# Tuning a minibinder against an archaeal YhbY family protein

The target is a YhbY family RNA-binding protein from Candidatus Bathyarchaeota archaeon: MKKRTVRKTRRSQTGVEKPAVRIGKKGATDSVMKEIFKHLDKEETVKVKILRTALVDEGAENIAHKVAAATGAKIVQIRGHTFTLYLPKTAKKVFIRRSAE

The starting design is an 80-residue minibinder: SYLARRVKRELKKAKTPKEFLDTVRRTGRMARDAGPSDEEKIRVLKGVDRVAKRFAKRNGLSSEDVDRATDIAADALNAQ

Computed backbone of the complex, before any changes:
Amino acid sequence: MKKRTVRKTRRSQTGVEKPAVRIGKKGATDSVMKEIFKHLDKEETVKVKILRTALVDEGAENIAHKVAAATGAKIVQIRGHTFTLYLPKTAKKVFIRRSAE
Amino acid sequence: SYLARRVKRELKKAKTPKEFLDTVRRTGRMARDAGPSDEEKIRVLKGVDRVAKRFAKRNGLSSEDVDRATDIAADALNAQ
């Protein structure tokens, strides 16, 4: 059995990706960061949409880099008002568990 | 994935840490130039991470060195 019978994690059935998390006018709040981290913990990746109201004071690149730095994740892509992060399970386990002490 | 396999194959040829990082940069740019989807980029990054861990074990390097290699790959994939 080959190919894509597996499942859909973040992608739609049509192949168009949908963001799992949105950043709105309040910015990357603790709640938003927890949601991002939950997706990284589960799947090592997360696609984030930056709503227009979050872009008033800073650009998408700045927001993406701040979130990446806060999570320790790598930026896979910044595309328009979305960005995708990758955090390998081993790196996340080591830093997060020891940091949470 | 074809790109992730090519990148891993090249990385396995490196003998020194300098050669490894140079190869990460070169193959990361090669992968970028192939126009990869986000999913293909993720597979490349996972491949780099896996090979970097093995290389680091063989060479007595740290998890920070592995993270550095993966950061370099991510930067190369996103370079304009």

The site on the target is built around strand residues Thr45, Lys74 through Gln77, Arg79, Thr84 and Tyr86, along with Glu44 and Pro88 in loops and Glu43 and Thr90 in helices. The binder meets this surface with its third and fourth helices. All structures and binding outcomes here are computational estimates, and none has been measured.

Each design makes one swap in the running best and is compared with it. A swap is carried forward only if it improves the prediction.

## Helices 3 and 4 and their surroundings

The first design makes the swap D38F in helix 3, where the binder's Asp38 rests against target Gln77 and forms a salt bridge with target Arg79. If I had to sum up the prediction for D38F in a word, it'd be worse. The binder can no longer be placed reliably on the target, so there are no new contacts to read. A rigid aromatic ring may be too bulky here.

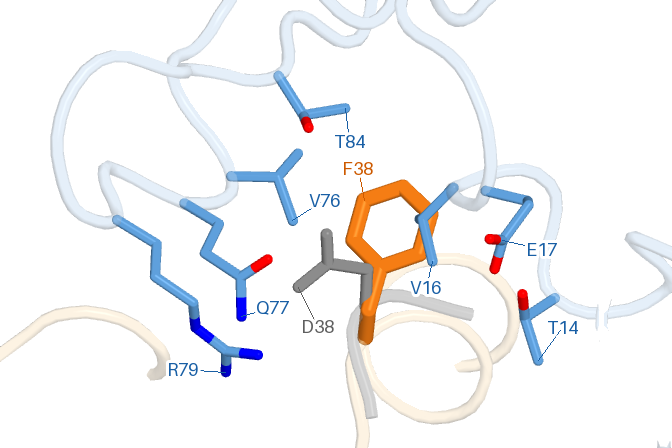
D38F, with the old side chain in gray, the new one in orange and target residues, including Gln77 and Arg79, in blue. The close-ups each come from a single predicted structure, whose polar contacts are dashed; the description keeps to bonds found in a majority of the models.

D71S changes helix 4, where the binder's Asp71 lies against target Lys74 and pairs with its charge. It seems from the prediction that the D71S variant binds the target more strongly than the running best. Ser71 still touches Lys74, now through a hydrogen bond, and the binder settles into a different position. A small, neutral side chain may allow a better fit, and D71S is carried forward.

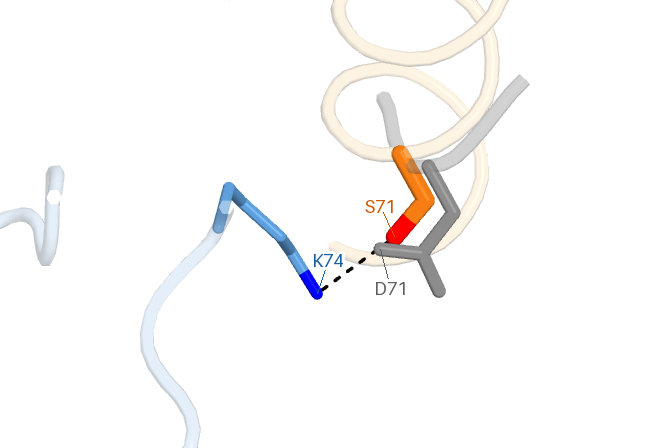
D71S beside target Lys74.

A31V enlarges the binder's Ala31, a helix 2 residue with no consistent contact to the target. Predicted consequence of A31V: preserved binding. Val31 does not engage the target either, which probably explains the lack of change.

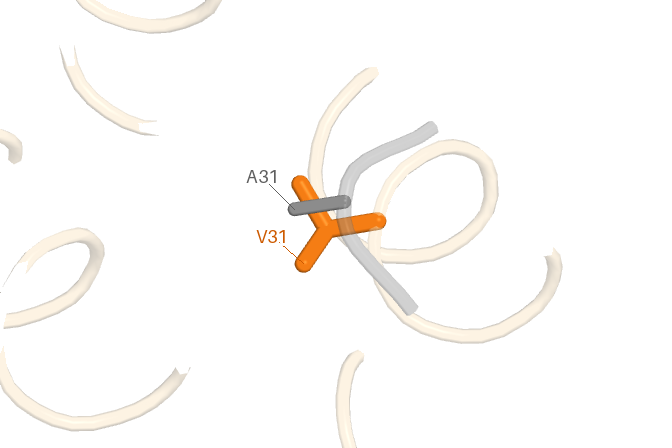
A31V, with no target residue near enough to draw.

E39N removes a charge from helix 3. The binder's Glu39 lies near the similarly charged target Glu17 in the starting design, but has no regular partner in the running best. In a word, the computed effect of E39N is neutral. Asn39 touches target Thr14 and hydrogen-bonds to it. An exposed hydrogen bond often just replaces one to water, which may be why this one earns nothing.

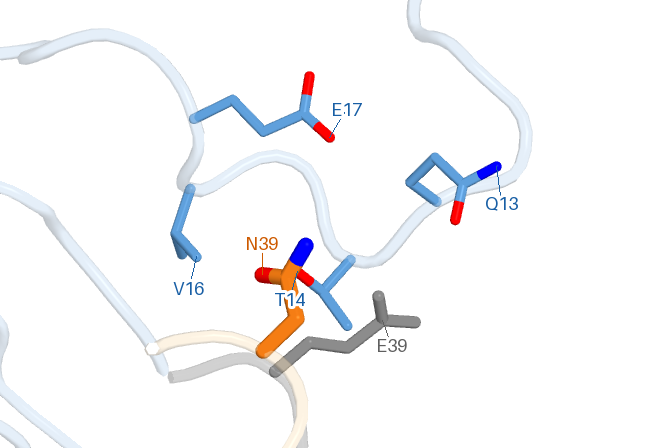
E39N with target Gln13, Thr14, Val16 and Glu17.

## Helix 3 along the strands and loops

D38L returns to the binder's Asp38, still touching target Gln77 and salt-bridged to target Arg79. The D38L variant is predicted to bind more strongly than the running best. Leu38 gives up the salt bridge and nestles against target Val76, Gln77 and Thr84, while the binder's Leu45 now reaches Val76 too. An uncharged side chain without a ring may suit this partly nonpolar patch better than a carboxylate, which is costly to take out of water. D38L joins D71S in the running best.

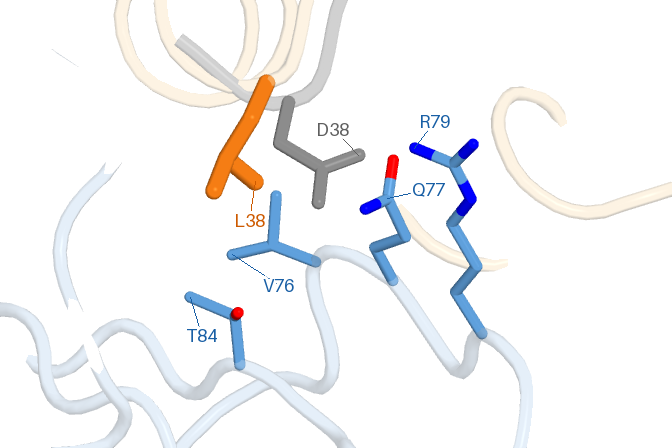
D38L among target Val76, Gln77, Arg79 and Thr84.

D49E adds a methylene group to the binder's Asp49, which leans on target Pro88. Expected consequence of D49E: weakened binding. Glu49 has the same charge and touches the same proline, so the contacts do not explain the loss.

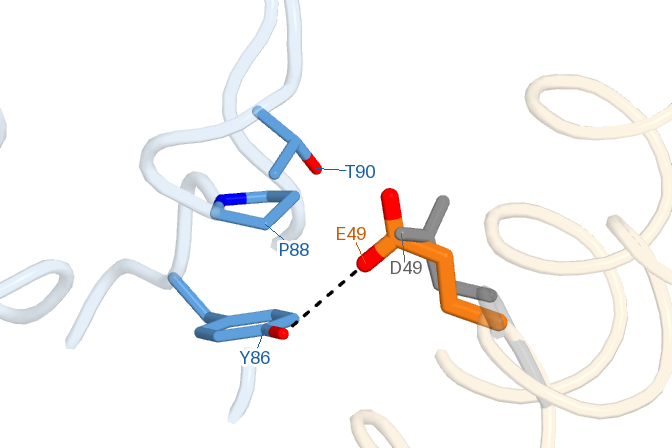
D49E near target Tyr86, Pro88 and Thr90.

K46M replaces the binder's Lys46, which forms a salt bridge with target Glu44 and lies against target Tyr86. If I had to sum up the prediction for K46M, it'd be much worse. No dependable arrangement of the complex emerges. Methionine keeps much of lysine's length but has no charge, which suggests that a positive group matters beside this acidic loop residue.

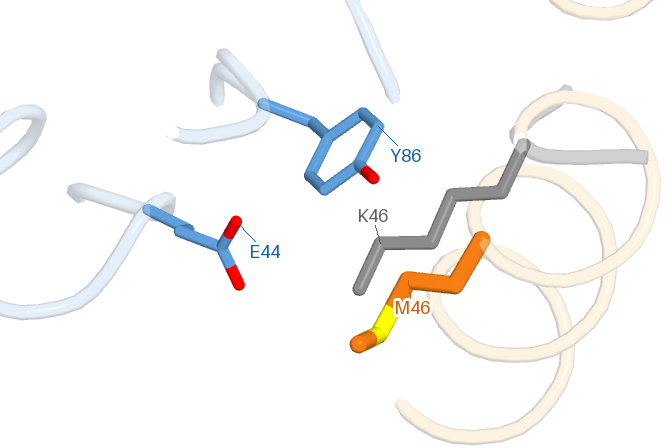
K46M with target Glu44 and Tyr86.

L38H puts histidine where the binder's Leu38 meets target Val76, Gln77 and Thr84. In the model, the L38H variant seems to bind far less strongly than the running best. His38 touches Gln77 and hydrogen-bonds to Thr84, and the binder moves, its Asp49 gaining a hydrogen bond to target Tyr86. Meanwhile, binder Lys41 parts from target Val76, binder Ile42 from target Thr45, and binder Lys46 from target Glu44. Making room for the ring probably pulls helix 3 away from contacts worth more than the new hydrogen bonds.

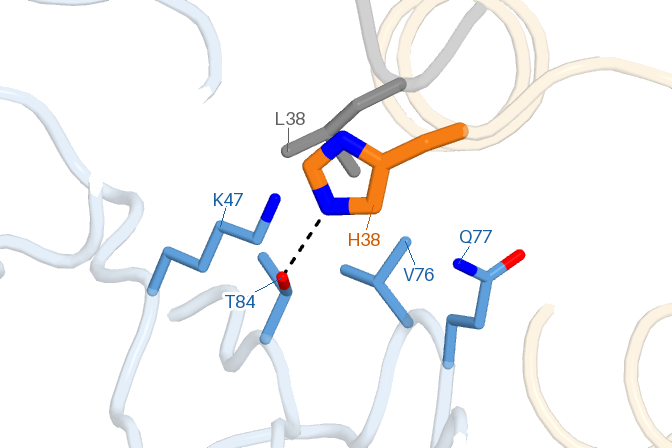
L38H among target Lys47, Val76, Gln77 and Thr84.

## Helix 4 around target Lys74

D67T alters the binder's Asp67, which forms a salt bridge with target Lys74 in the running best. Modelled consequence of D67T: greatly weakened binding. The binder's placement becomes too uncertain to interpret. Loss of the charge pair is a likely cause, though threonine's branched shape could also contribute.

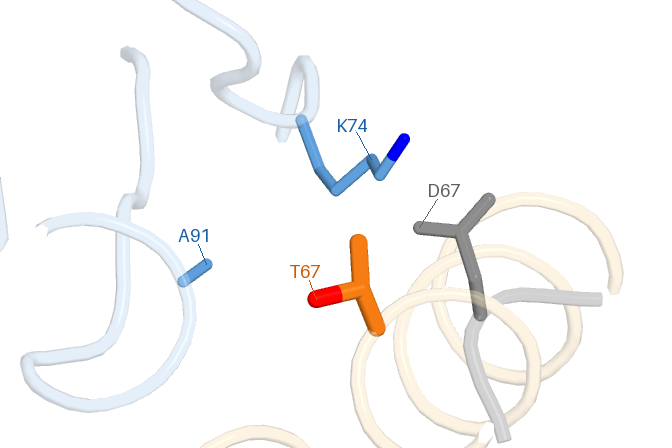
D67T near target Lys74 and Ala91.

D67N replaces the same salt-bridging aspartate with a side chain of nearly identical shape and no charge. The one-word prediction for D67N is worse. Asn67 only grazes target Lys74, Pro88 and Ala91. The binder's Ile42 also loses touch with target Val76, and its Thr70 with target Lys74. Since both neutral replacements fall short, the negative charge itself probably matters.

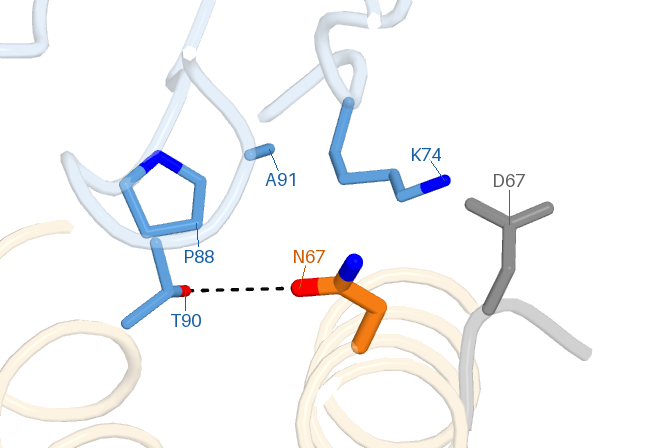
D67N with target Lys74, Pro88, Thr90 and Ala91.

T70V exchanges a hydroxyl for a methyl group on the binder's Thr70, which sits against target Lys74. It seems that the T70V variant, as computed, binds more strongly than the running best. Val70 keeps that contact and also meets target Tyr86. A fully nonpolar side chain plausibly suits the lysine's hydrocarbon stem and the tyrosine's ring. The running best becomes D38L/T70V/D71S.

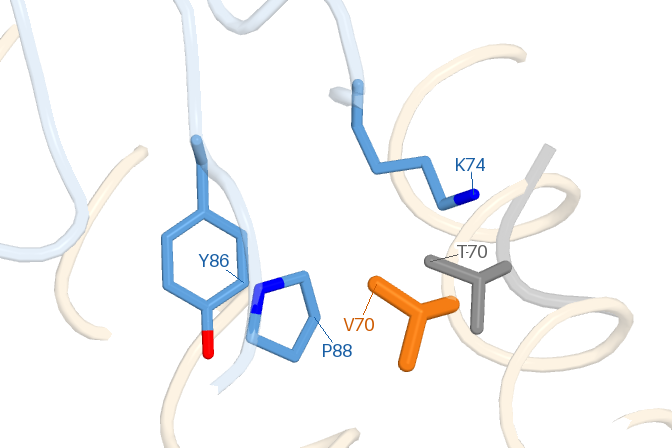
T70V beside target Lys74, Tyr86 and Pro88.

## The surface around target Val76 and Tyr86

L38T puts a smaller, more polar residue in place of the binder's Leu38, which contacts target Val76, Gln77 and Thr84. Predicted consequence of L38T: preserved binding. Thr38 retains Gln77 and Thr84, although neither it nor the binder's Leu45 reaches Val76. Leucine's advantage over aspartate may therefore owe more to removing the charge than to extra packing.

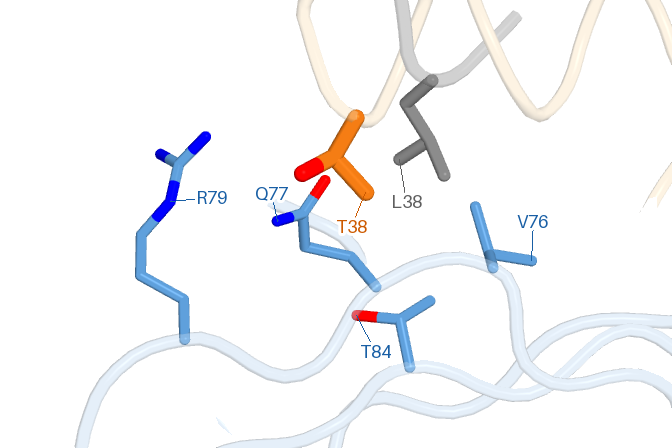
L38T among target Val76, Gln77, Arg79 and Thr84.

V70I adds a carbon to the binder's Val70, which rests on target Lys74 and Tyr86. If I had to give the expected effect of V70I a word, it'd be neutral. Ile70 has the same partners, so the extra carbon apparently fits without finding anything new to hold.

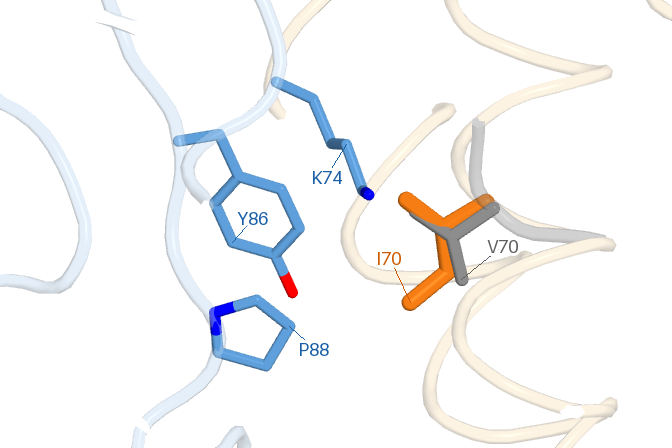
V70I with target Lys74, Tyr86 and Pro88.

K41L replaces the binder's Lys41, which lies across target Val76 and hydrogen-bonds to target Gln77, close to the positive charge of target Arg79. The K41L variant is predicted to bind far less strongly than the running best. Leu41 touches both Val76 and Gln77, but its side chain cannot make the hydrogen bond. That bond appears to be worth more than any relief from charge repulsion.

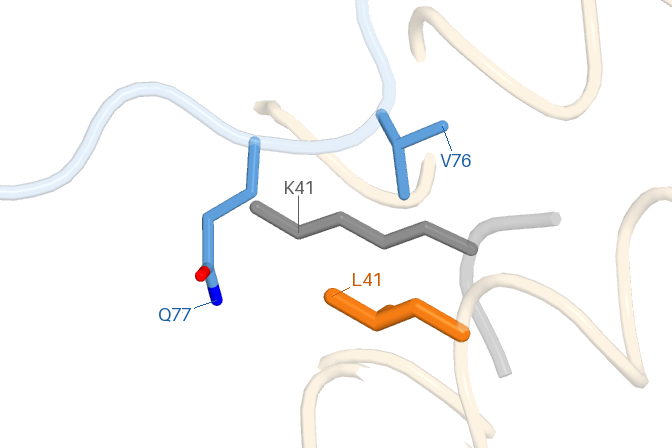
K41L beside target Val76 and Gln77.

L38Y brings tyrosine to the spot where the binder's Leu38 fits against target Val76, Gln77 and Thr84. Computed consequence of L38Y: greatly weakened binding. The model offers no trustworthy placement for the binder. Together with phenylalanine and histidine, this suggests that the spot accommodates rings poorly, whatever their polarity.

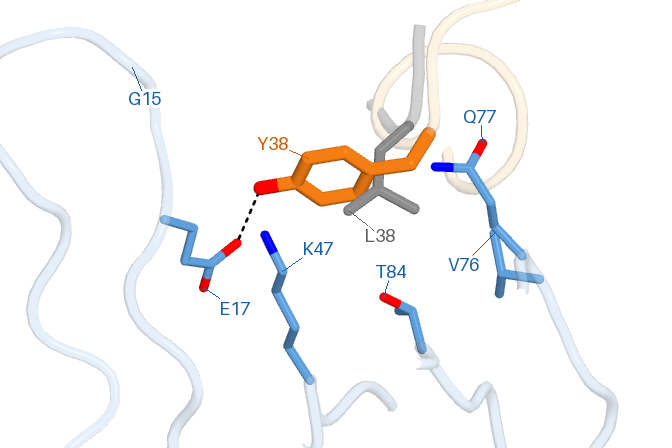
L38Y with target residues including Lys47, Val76, Gln77 and Thr84.

## Contacts with target Lys74 and Pro88

S71T adds a methyl group to the binder's Ser71, which touches and hydrogen-bonds to target Lys74. Summed up in a word, the prediction for S71T is neutral. The binder repositions, but Thr71 keeps both interactions. The hydroxyl common to serine and threonine probably does the same job in each.

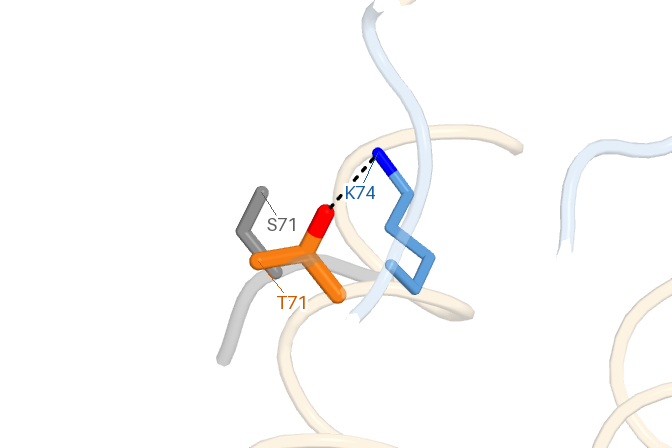
S71T beside target Lys74.

D49A trims the binder's Asp49, which adjoins target Pro88, to a methyl side chain. It seems from the model that the D49A variant binds about as strongly as the running best. Ala49 makes only glancing contact with target Tyr86 and Pro88. The acid appears dispensable, so the earlier loss with glutamate may reflect its greater length.

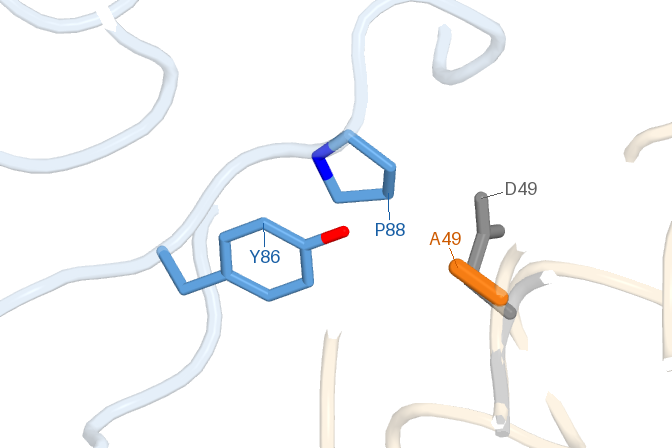
D49A near target Tyr86 and Pro88.

## Helix 3 over the strand surface

L38S shrinks the binder's Leu38, the neighbour of target Val76, Gln77 and Thr84. Expected consequence of L38S: preserved binding. Ser38 touches only Gln77, the binder adjusts its seat, and its Leu45 leaves target Val76. As with threonine, a neutral side chain without a ring seems sufficient, even when it covers less surface.

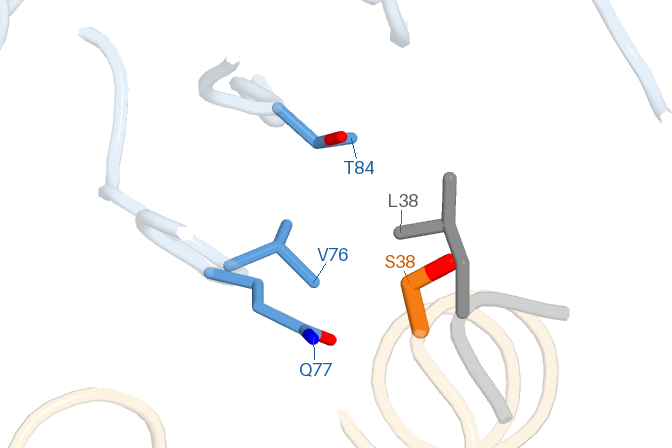
L38S with target Val76, Gln77 and Thr84.

I42S puts serine in place of the binder's Ile42, which presses against target Thr45 and Val76. If I had to sum up the modelled result of I42S, it'd be much worse. The binder's position on the target is no longer well defined. Serine is probably too small and polar to replace isoleucine's hydrophobic contact.

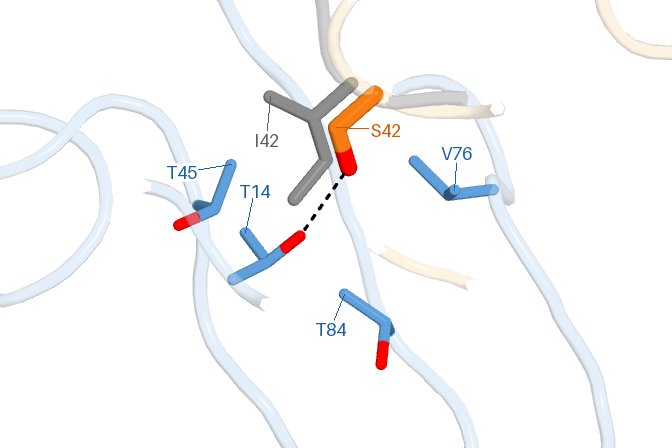
I42S among target Thr14, Thr45, Val76 and Thr84.

## The whole interface

The best design overall is D38L/T70V/D71S: SYLARRVKRELKKAKTPKEFLDTVRRTGRMARDAGPSLEEKIRVLKGVDRVAKRFAKRNGLSSEDVDRAVSIAADALNAQ

It is predicted to bind far better than the starting design, and its interface is modelled with confidence.

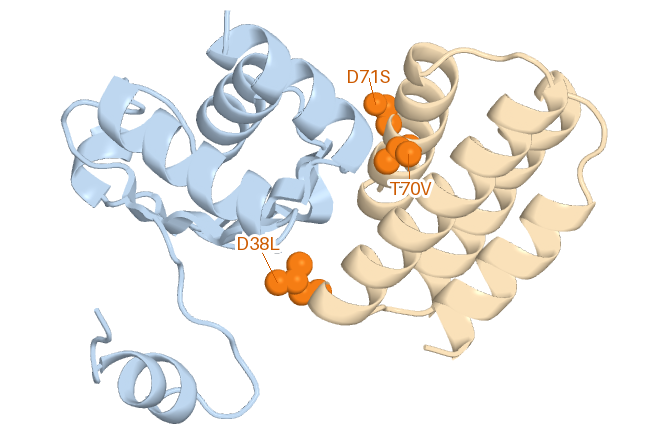
The final complex, with the target in pale blue, the binder in pale orange and the D38L/T70V/D71S side chains as orange spheres.

On binder helix 3, the predictions favor a substantial hydrophobic residue, Ile42, against target Thr45 and Val76, along with lysines at 41 and 46. Lys41 covers target Val76 and hydrogen-bonds to target Gln77. Lys46 rests on target Tyr86, and its salt bridge to target Glu44 appears in earlier models but not the final one, so the role of its charge is less certain. Binder position 38 does best with a neutral side chain that has no ring, with leucine, threonine and serine about equal. Position 49 accepts aspartate or alanine.

On binder helix 4, the predictions favor surrounding target Lys74 with complementary chemistry: Asp67 for its charge, valine or isoleucine at 70 for its stem and the nearby target Tyr86, and serine or threonine at 71 for a hydrogen bond. The interface also includes binder Leu45 on target Val76 and Tyr86, binder Lys53 hydrogen-bonded to target Thr90, and binder Asn78 hydrogen-bonded to the backbone of target Ile75 and Val76, though no swap tests these.

The binder changes that the predictions advise against are a ring or a return to aspartate at 38, a small polar residue at 42, nonpolar replacements for Lys41 or Lys46, the longer acid at 49, and loss of the negative charge at 67.